The target is a DUF5753 domain-containing protein from Actinomycetes.

Target sequence: MGPAGEFHLLVAALRADRADVESYSRVLSETLGDALPPGMVEIDRRRSFADRVAGRTGQPIEVRVSTPHQLLVLTAARSGGVTAEIRQVVRGVVISRREAGVEEWVTVLAEELQALASRDAKAREALSRLLGG

Starting antibody Fv, with each chain numbered sequentially: VH: QVQLVQSGAEVKKPGASVKVSCKASGYNITKSAINWMRQAPGQGLEWMGWIFLLFDEITYADKFQGRVTFTLDTSISTAYMELSRLRSDDTAVYYCARNDDENYSEPNGISIWGQGTLVTVSS VL: DVVMTQSPLSLPVTLGQPASISCRSSQSTKTEYGIDTLHWYLQKPGQSPQLLIYLASNRASGVPDRFSGSGSGTDFTLKISRVEAEDVGVYYCMQLGEDPDTFGQGTKLEIK

Computed backbone of the complex, before any changes:
């Protein structure tokens, strides 16, 4: 399988079963977990009164993935789906933000993870496990 | 609420080194790029470079390459700039700076600046 | 290096009158996405720089609406519609689209 075929497999593996924040947060945190640099994936949660009483951590409402030049964001939509954004960052300064389709968002995420794996052995191992192991 | 508090003024001799600290409060220093600037007395601002800890991305302006080092100590939320082989023309106020939004939620600029640290290099 | 050239370098202004500061870059400040990475700062006497305008035309939080930025590419202008005493200081333009980030020489605004 050539590099283009491996990339398509990575994109497919990153696609969640449902287009919502909870599903994507699970893929990123549970599947890739400790292999990613600390702080790369951040999840904001909303705790209802019922959640607090039951000791639950709350519903994820936003996932942010930090990369050297881009911030990839999924936010819960009021309609029940997601709003996907890509923000361009130069020297820690957001210079633009744009709404993207979820498919494009996943593709950009796959590109960033592949670049990380080229320079980080833990990330490489995690992506290998995701793809075939 | 977000503040950057820098170490106090220093007097150094030519050839020495100086290490300026920049302590962050009100946010997680690992989530942001820390920029370093300086301003010689009566002169304009000069960018020295930046550090973004998450991916160990560091850029030094060519003018300072080989003499400046940026580091972070996440356990005490402190950034450092060390400048070696000091010359009299390194006399300046040194600033650390960053954006005010650690979640990068909106386009903005480098808006949070430390109070500045005067470094005087004289014999 | 991108050279940022401000004019005038000294700007005496009567209270209540408008002021205008020009900043010209030696090459475009646009990113590959077409965004002008030009910022304006004010450094009041004895203080750290404070951000006034980011990305050419957007006012930073807390900045009065008498300040406005305009321009694109290589030519930029900061305007103050009505100068107040608290506006005294040195104004800098800055670009961050190309390494190294660079500042203009500064424009000292004074009340005459």
């Amino acid at each position: 399988m050539g590099p283009a075929g491996e990339f398509h497999l990575l994109v497919a593996a990153l696609r969640a079963d449902r287009a919502d924040v909870e599903s994507y947060s699970r893929v990123l945190s549970e599947t890739l977990g400790d292999a990613l640099p600390p702080g790369m994936v951040e999840i904001d949660r909303r705790r209802s009164f019922a959640d607090r009483v039951a000791g639950r951590t709350g519903q994820p409402i936003e996932v942010r993935v930090s990369t050297p030049h881009q911030l990839l964001v999924l936010t819960a939509a009021r309609s029940g789906g997601v709003t996907a954004e890509i923000r361009q960052v130069v020297r820690g300064v957001v210079i633009s933000r744009r709404e993207a389709g979820v498919e494009e968002w996943v593709t950009v995420l796959a590109e960033e993870l592949q670049a990380l794996a080229s320079r980080d052995a833990k990330a490489r191992e995690a992506l290998s496990r995701l793809l075939g192991g | 609420q977000v503040q950057l508090v820098q170490s106090g003024a220093e007097v150094k001799k030519p050839g020495a080194s100086v290490k300026v600290s920049c302590k962050a409060s009100g946010y997680n220093i690992t989530k942001s790029a820390i920029n370093w600037m300086r301003q010689a007395p009566g002169q304009g601002l000069e960018w020295m470079g930046w550090i973004f800890l998450l991916f160990d991305e560091i850029t030094y302006a060519d003018k300072f390459q080989g003499r400046v080092t940026f580091t972070l100590d996440t356990s005490i939320s402190t950034a450092y700039m060390e400048l070696s082989r000091l010359r009299s023309d390194d006399t300046a106020v040194y600033y650390c700076a960053r954006n005010d939004d650690e979640n990068y939620s909106e386009p903005n600029g480098i808006s949070i600046w430390g109070q500045g640290t005067l470094v005087t290099v004289s014999s | 290096d991108v050279v940022m050239t401000q004019s005038p370098l000294s700007l005496p202004v009567t209270l209540g009158q408008p002021a205008s500061i020009s900043c010209r870059s030696s090459q475009s400040t646009k990113t590959e996405y077409g965004i002008d990475t030009l910022h304006w700062y004010l450094q009041k006497p004895g203080q750290s720089p404070q951000l006034l305008i980011y990305l050419a035309s957007n006012r930073a939080s807390g900045v009065p609406d008498r300040f406005s930025g305009s321009g694109s590419g290589t030519d930029f202008t900061l305007k103050i519609s009505r100068v107040e005493a608290e506006d005294v200081g040195v104004y800098y333009c800055m670009q961050l689209g190309e390494d190294p980030d660079t500042f203009g020489q500064g424009t000292k605004l004074e009340i005459k």

All structures and effects on binding described here are computed, not measured.

## Variant 1: heavy 104, 107 and 108

With heavy p.Tyr104Gly/p.Pro107Leu/p.Asn108Asp in CDR-H3, the antibody is predicted to bind more tightly. Glycine gives up the tyrosine's packing against target Leu71, Val89, Gly92 and Val94, but keeps the backbone hydrogen bond to Arg87. Leucine lies along target Val94, Ile95 and Ser96, whereas proline met Val94 and Arg97. Aspartate preserves a backbone bond to target Val94. This comparison cannot apportion credit, and all three mutations enter the parent sequence, the best design so far.

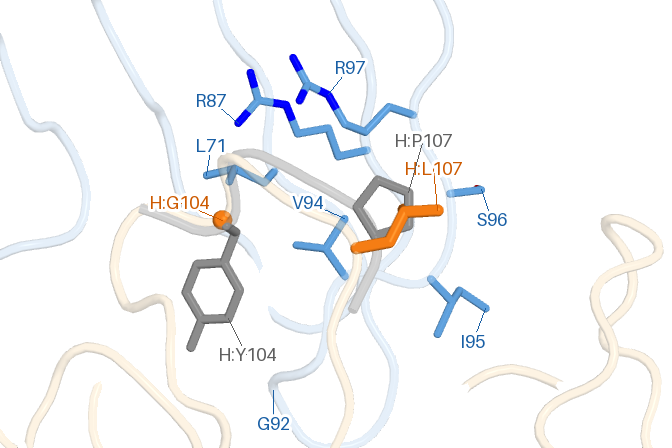
Heavy p.Tyr104Gly/p.Pro107Leu, with old side chains in gray, new ones in orange, and target residues including Leu71, Arg87 and Val94 in blue. These views use one predicted model apiece and draw its polar contacts as dashes; some don't hold up in repeat predictions, and the text doesn't count them.

## Variant 2: light 101

The main point about light p.Asp101Phe is that it greatly weakens the predicted interaction. This CDR-L3 aspartate forms a salt bridge with target Arg91, which phenylalanine cannot do. The variant has no reliable modelled placement, plausibly because the arginine loses a countercharge.

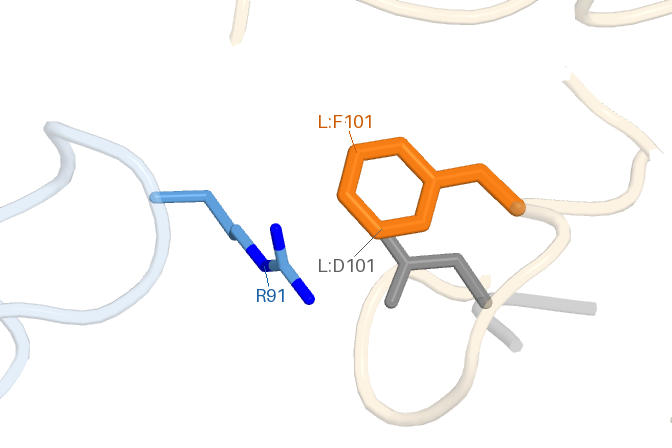
Light p.Asp101Phe beside target Arg91.

## Variant 3: heavy 108

The modelled grip of the heavy p.Asp108Asn reversion loosens, and its position on the target becomes uncertain. Aspartate bonds to target Val94 through the backbone, just as asparagine does in the starting design, so the contacts do not explain the preference.

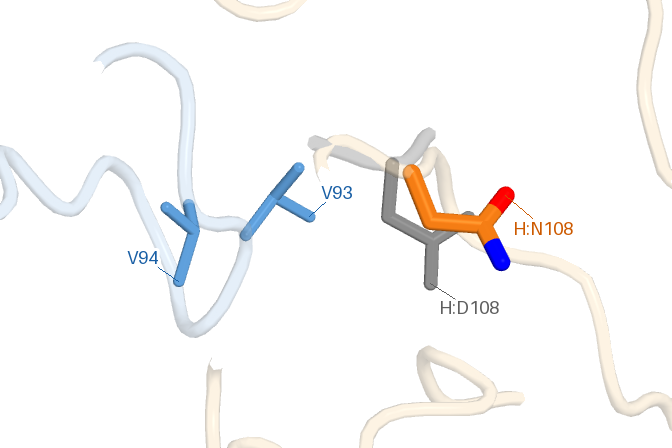
Heavy p.Asp108Asn near target Val93 and Val94.

## Variant 4: heavy 50, 104 and 108

Predicted binding after heavy p.Trp50Gln/p.Gly104Trp/p.Asp108Val is sharply reduced, with no dependable complex. The mutations remove a CDR-H2 ring that rests on target Arg91 and alter residues whose backbones bond to target Arg87 and Val94. Lost packing or a distorted loop could be responsible, but the effects cannot be separated.

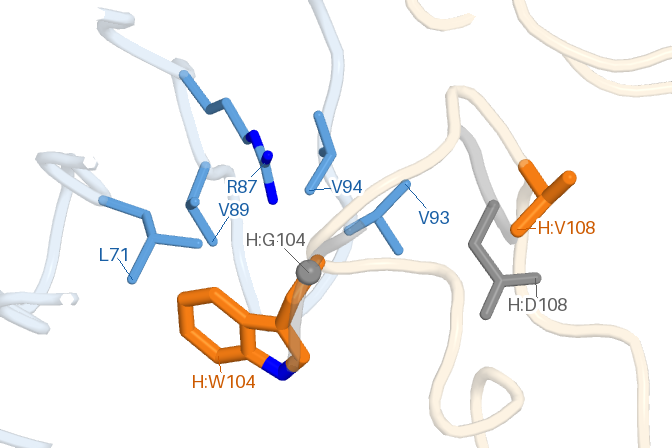
Heavy p.Gly104Trp/p.Asp108Val with target Leu71, Arg87, Val89, Val93 and Val94.

## Variant 5: heavy 31

With heavy p.Lys31Tyr, the antibody is expected to bind far more loosely, and it cannot be placed with confidence. The CDR-H1 lysine pairs with target Glu42 while sitting near the like charge of target Arg64. The salt bridge appears to be worth more than relief from that repulsion.

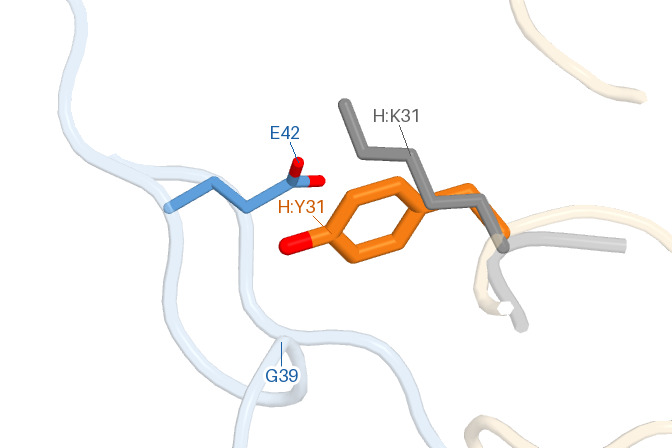
Heavy p.Lys31Tyr laid onto the parent's pose, near target Gly39 and Glu42.

## Variant 6: heavy 107

What matters about heavy p.Leu107Asp is that it severely weakens the computed interaction, leaving the binding mode unresolved. Leucine covers target Val94, Ile95 and Ser96. Burying a carboxylate against this largely nonpolar strand probably carries a high desolvation cost.

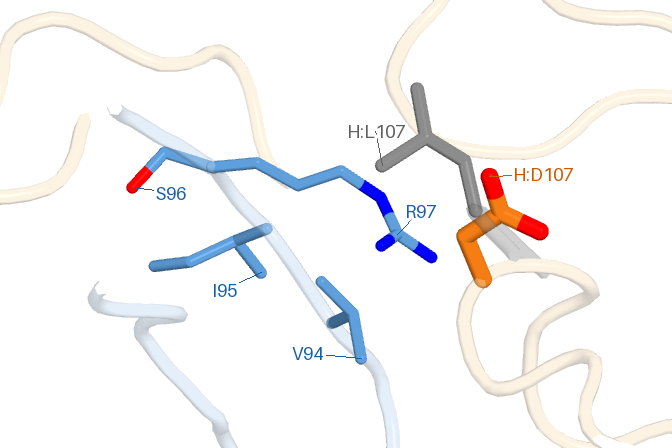
Heavy p.Leu107Asp alongside target Val94 through Arg97.

## Variant 7: heavy 35 and 107, light 55

The predicted grip of the variant combining heavy p.Asn35Trp/p.Leu107Ser with light p.Leu55Val loosens greatly, and no trustworthy structure emerges. In the parent sequence, heavy Asn35 only grazes target Arg91, while both leucines contact target Ile95. The smaller side chains may uncover that isoleucine, or tryptophan may crowd its neighbours.

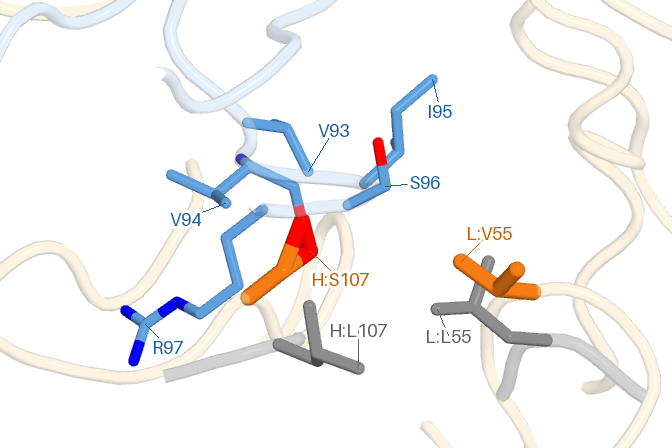
Heavy p.Leu107Ser and light p.Leu55Val with target Val93 through Arg97.

## Variant 8: heavy 104

Computed binding after heavy p.Gly104Lys is reduced, and the geometry of the complex is uncertain. Glycine bonds to target Arg87 through its backbone. Since tyrosine fits here in the starting design, bulk alone is an incomplete explanation; a positive charge beside that arginine may be unfavorable.

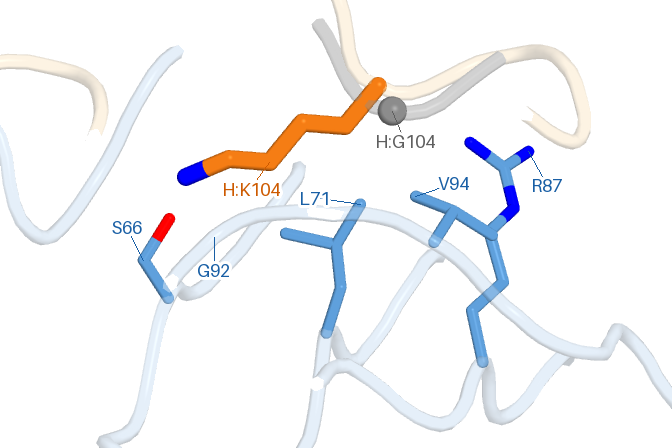
Heavy p.Gly104Lys among target Ser66, Leu71, Arg87, Gly92 and Val94.

## Variant 9: heavy 107

With the heavy p.Leu107Pro reversion, the antibody is predicted to bind about as well as the parent sequence, which keeps leucine. Proline loses contact with target Ser96 but still covers Val94 and Ile95, and heavy Phe52 and Asn99 gain contacts with target Gly92 and Val93, respectively. Either nonpolar residue seems adequate, suggesting that leucine contributes little to the gain in variant 1.

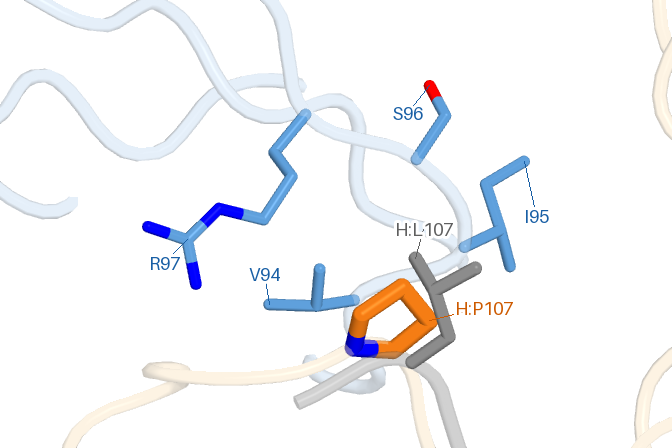
Heavy p.Leu107Pro alongside target Val94 through Arg97.

## Variant 10: heavy 52

The main point about heavy p.Phe52Trp is that it greatly strengthens the predicted interaction. The CDR-H2 phenylalanine makes no consistent contact in the parent sequence, whereas the larger indole reaches target loop residues Pro68, Arg91 and Gly92. Heavy Ala33 gains a backbone-to-backbone hydrogen bond with target Arg91, while heavy Ser32 and Asn99 settle against target Gly92 and Val93, respectively. Tryptophan probably fills a gap and helps seat the adjacent loops. It is carried forward.

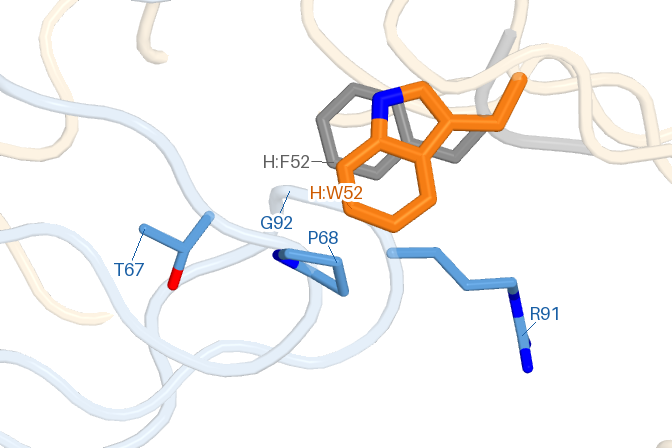
Heavy p.Phe52Trp with target Thr67, Pro68, Arg91 and Gly92.

## Variant 11: heavy 103

The modelled grip of heavy p.Asn103Ser loosens sharply, with no well-defined bound arrangement. In the current parent sequence, this asparagine lies against target Arg64 and hydrogen-bonds to it, while its backbone bonds to target Arg87. Serine is also polar but may be too short to reach Arg64.

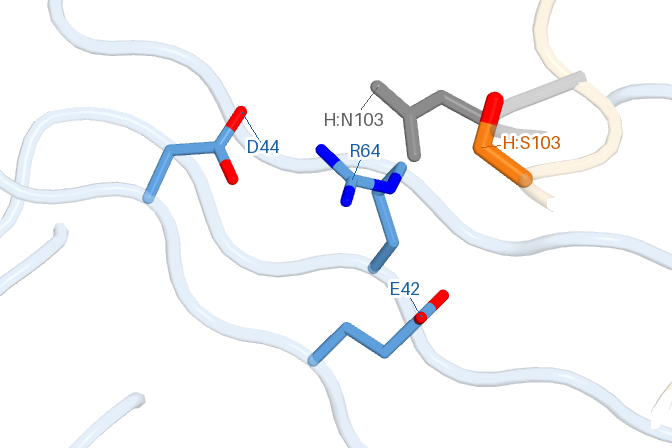
Heavy p.Asn103Ser near target Glu42, Asp44 and Arg64.

## Variant 12: heavy 31, 52 and 108

Expected binding after heavy p.Lys31Asn/p.Trp52Ile/p.Asp108Asn is much reduced, and the complex cannot be reliably modelled. The variant removes the charge that pairs with target Glu42 and the ring that spans target Pro68, Arg91 and Gly92. It also repeats the unfavorable reversion of variant 3. All three mutations may contribute.

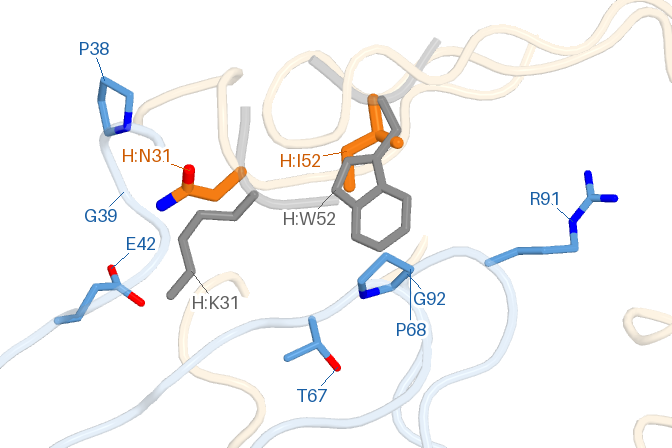
Heavy p.Lys31Asn/p.Trp52Ile with target residues including Glu42, Pro68 and Arg91.

## Variant 13: light 100

With light p.Pro100Phe in CDR-L3, the antibody is predicted to bind more tightly. Proline has no stable target contact and phenylalanine only brushes target Arg91, so the benefit is probably indirect, perhaps from releasing proline's backbone constraint. Light Gly97 gains a backbone hydrogen bond to target Arg91, light Leu96 reaches target Val93, and heavy Ser32 bonds to the backbone of target Gly92. In exchange, light Asp99 loses its salt bridge with target Arg91, and light Tyr33 its hydrogen bond to target Gln88. The mutation joins the parent sequence.

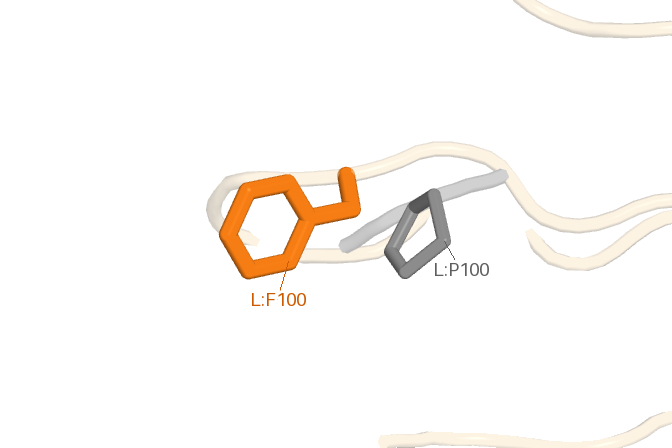
Light p.Pro100Phe, with no target residue close enough to be drawn.

## Variant 14: heavy 52, 55 and 104

Predicted binding after heavy p.Trp52His/p.Phe55Thr/p.Gly104Ile falls steeply, leaving no credible placement. Smaller, more polar residues replace the tryptophan on target Pro68 and Arg91 and the phenylalanine on target Thr67, Pro68 and Leu116. Lost aromatic packing is one possible cause, and branched isoleucine disturbing the backbone bond to target Arg87 is another.

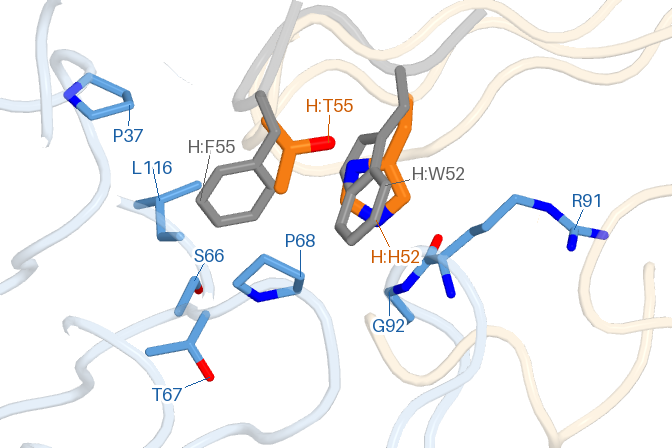
Heavy p.Trp52His/p.Phe55Thr laid onto the parent's pose, with target residues including Thr67, Pro68, Arg91 and Leu116.

## What the predictions favor

The best design is variant 13, which combines heavy p.Phe52Trp/p.Tyr104Gly/p.Pro107Leu/p.Asn108Asp with light p.Pro100Phe. It has a confidently modelled interface and is predicted to bind far better than the starting antibody.

Final sequence: VH: QVQLVQSGAEVKKPGASVKVSCKASGYNITKSAINWMRQAPGQGLEWMGWIWLLFDEITYADKFQGRVTFTLDTSISTAYMELSRLRSDDTAVYYCARNDDENGSELDGISIWGQGTLVTVSS VL: DVVMTQSPLSLPVTLGQPASISCRSSQSTKTEYGIDTLHWYLQKPGQSPQLLIYLASNRASGVPDRFSGSGSGTDFTLKISRVEAEDVGVYYCMQLGEDFDTFGQGTKLEIK

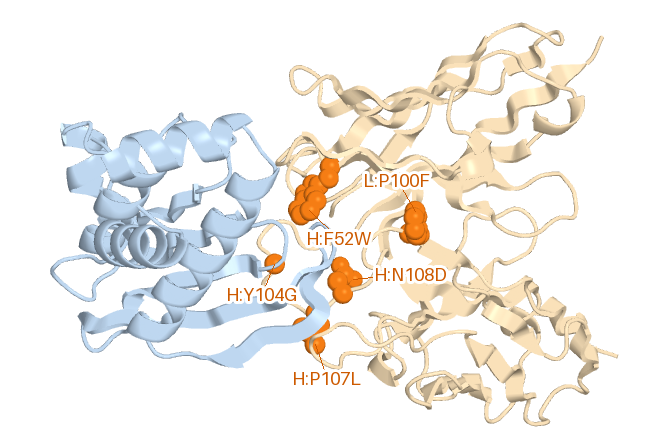
The final complex, with the target in pale blue, the antibody in pale orange and side chains that differ from the start as orange spheres.

The predictions favor a binder that surrounds target Arg91 with tryptophans at heavy 50 and 52, a carboxylate at light 101, and backbone hydrogen bonds. Phenylalanine is preferred to proline at light 100, apparently indirectly. Target Val94 and Ile95 suit nonpolar cover from leucine or proline at heavy 107. Light Leu55 on target Ile95 and heavy Phe55 on target Pro68 extend the packing, although, like heavy Trp50, neither is tested alone.

Among the polar contacts, the predictions favor heavy Lys31 opposite target Glu42 and heavy Asn103 against target Arg64, with heavy Gly104 and Asp108 supplying backbone bonds. They disfavor a negative charge at heavy 107, lysine at heavy 104, serine at heavy 103, asparagine at heavy 108, and loss of the salt bridges made by heavy Lys31 and light Asp101.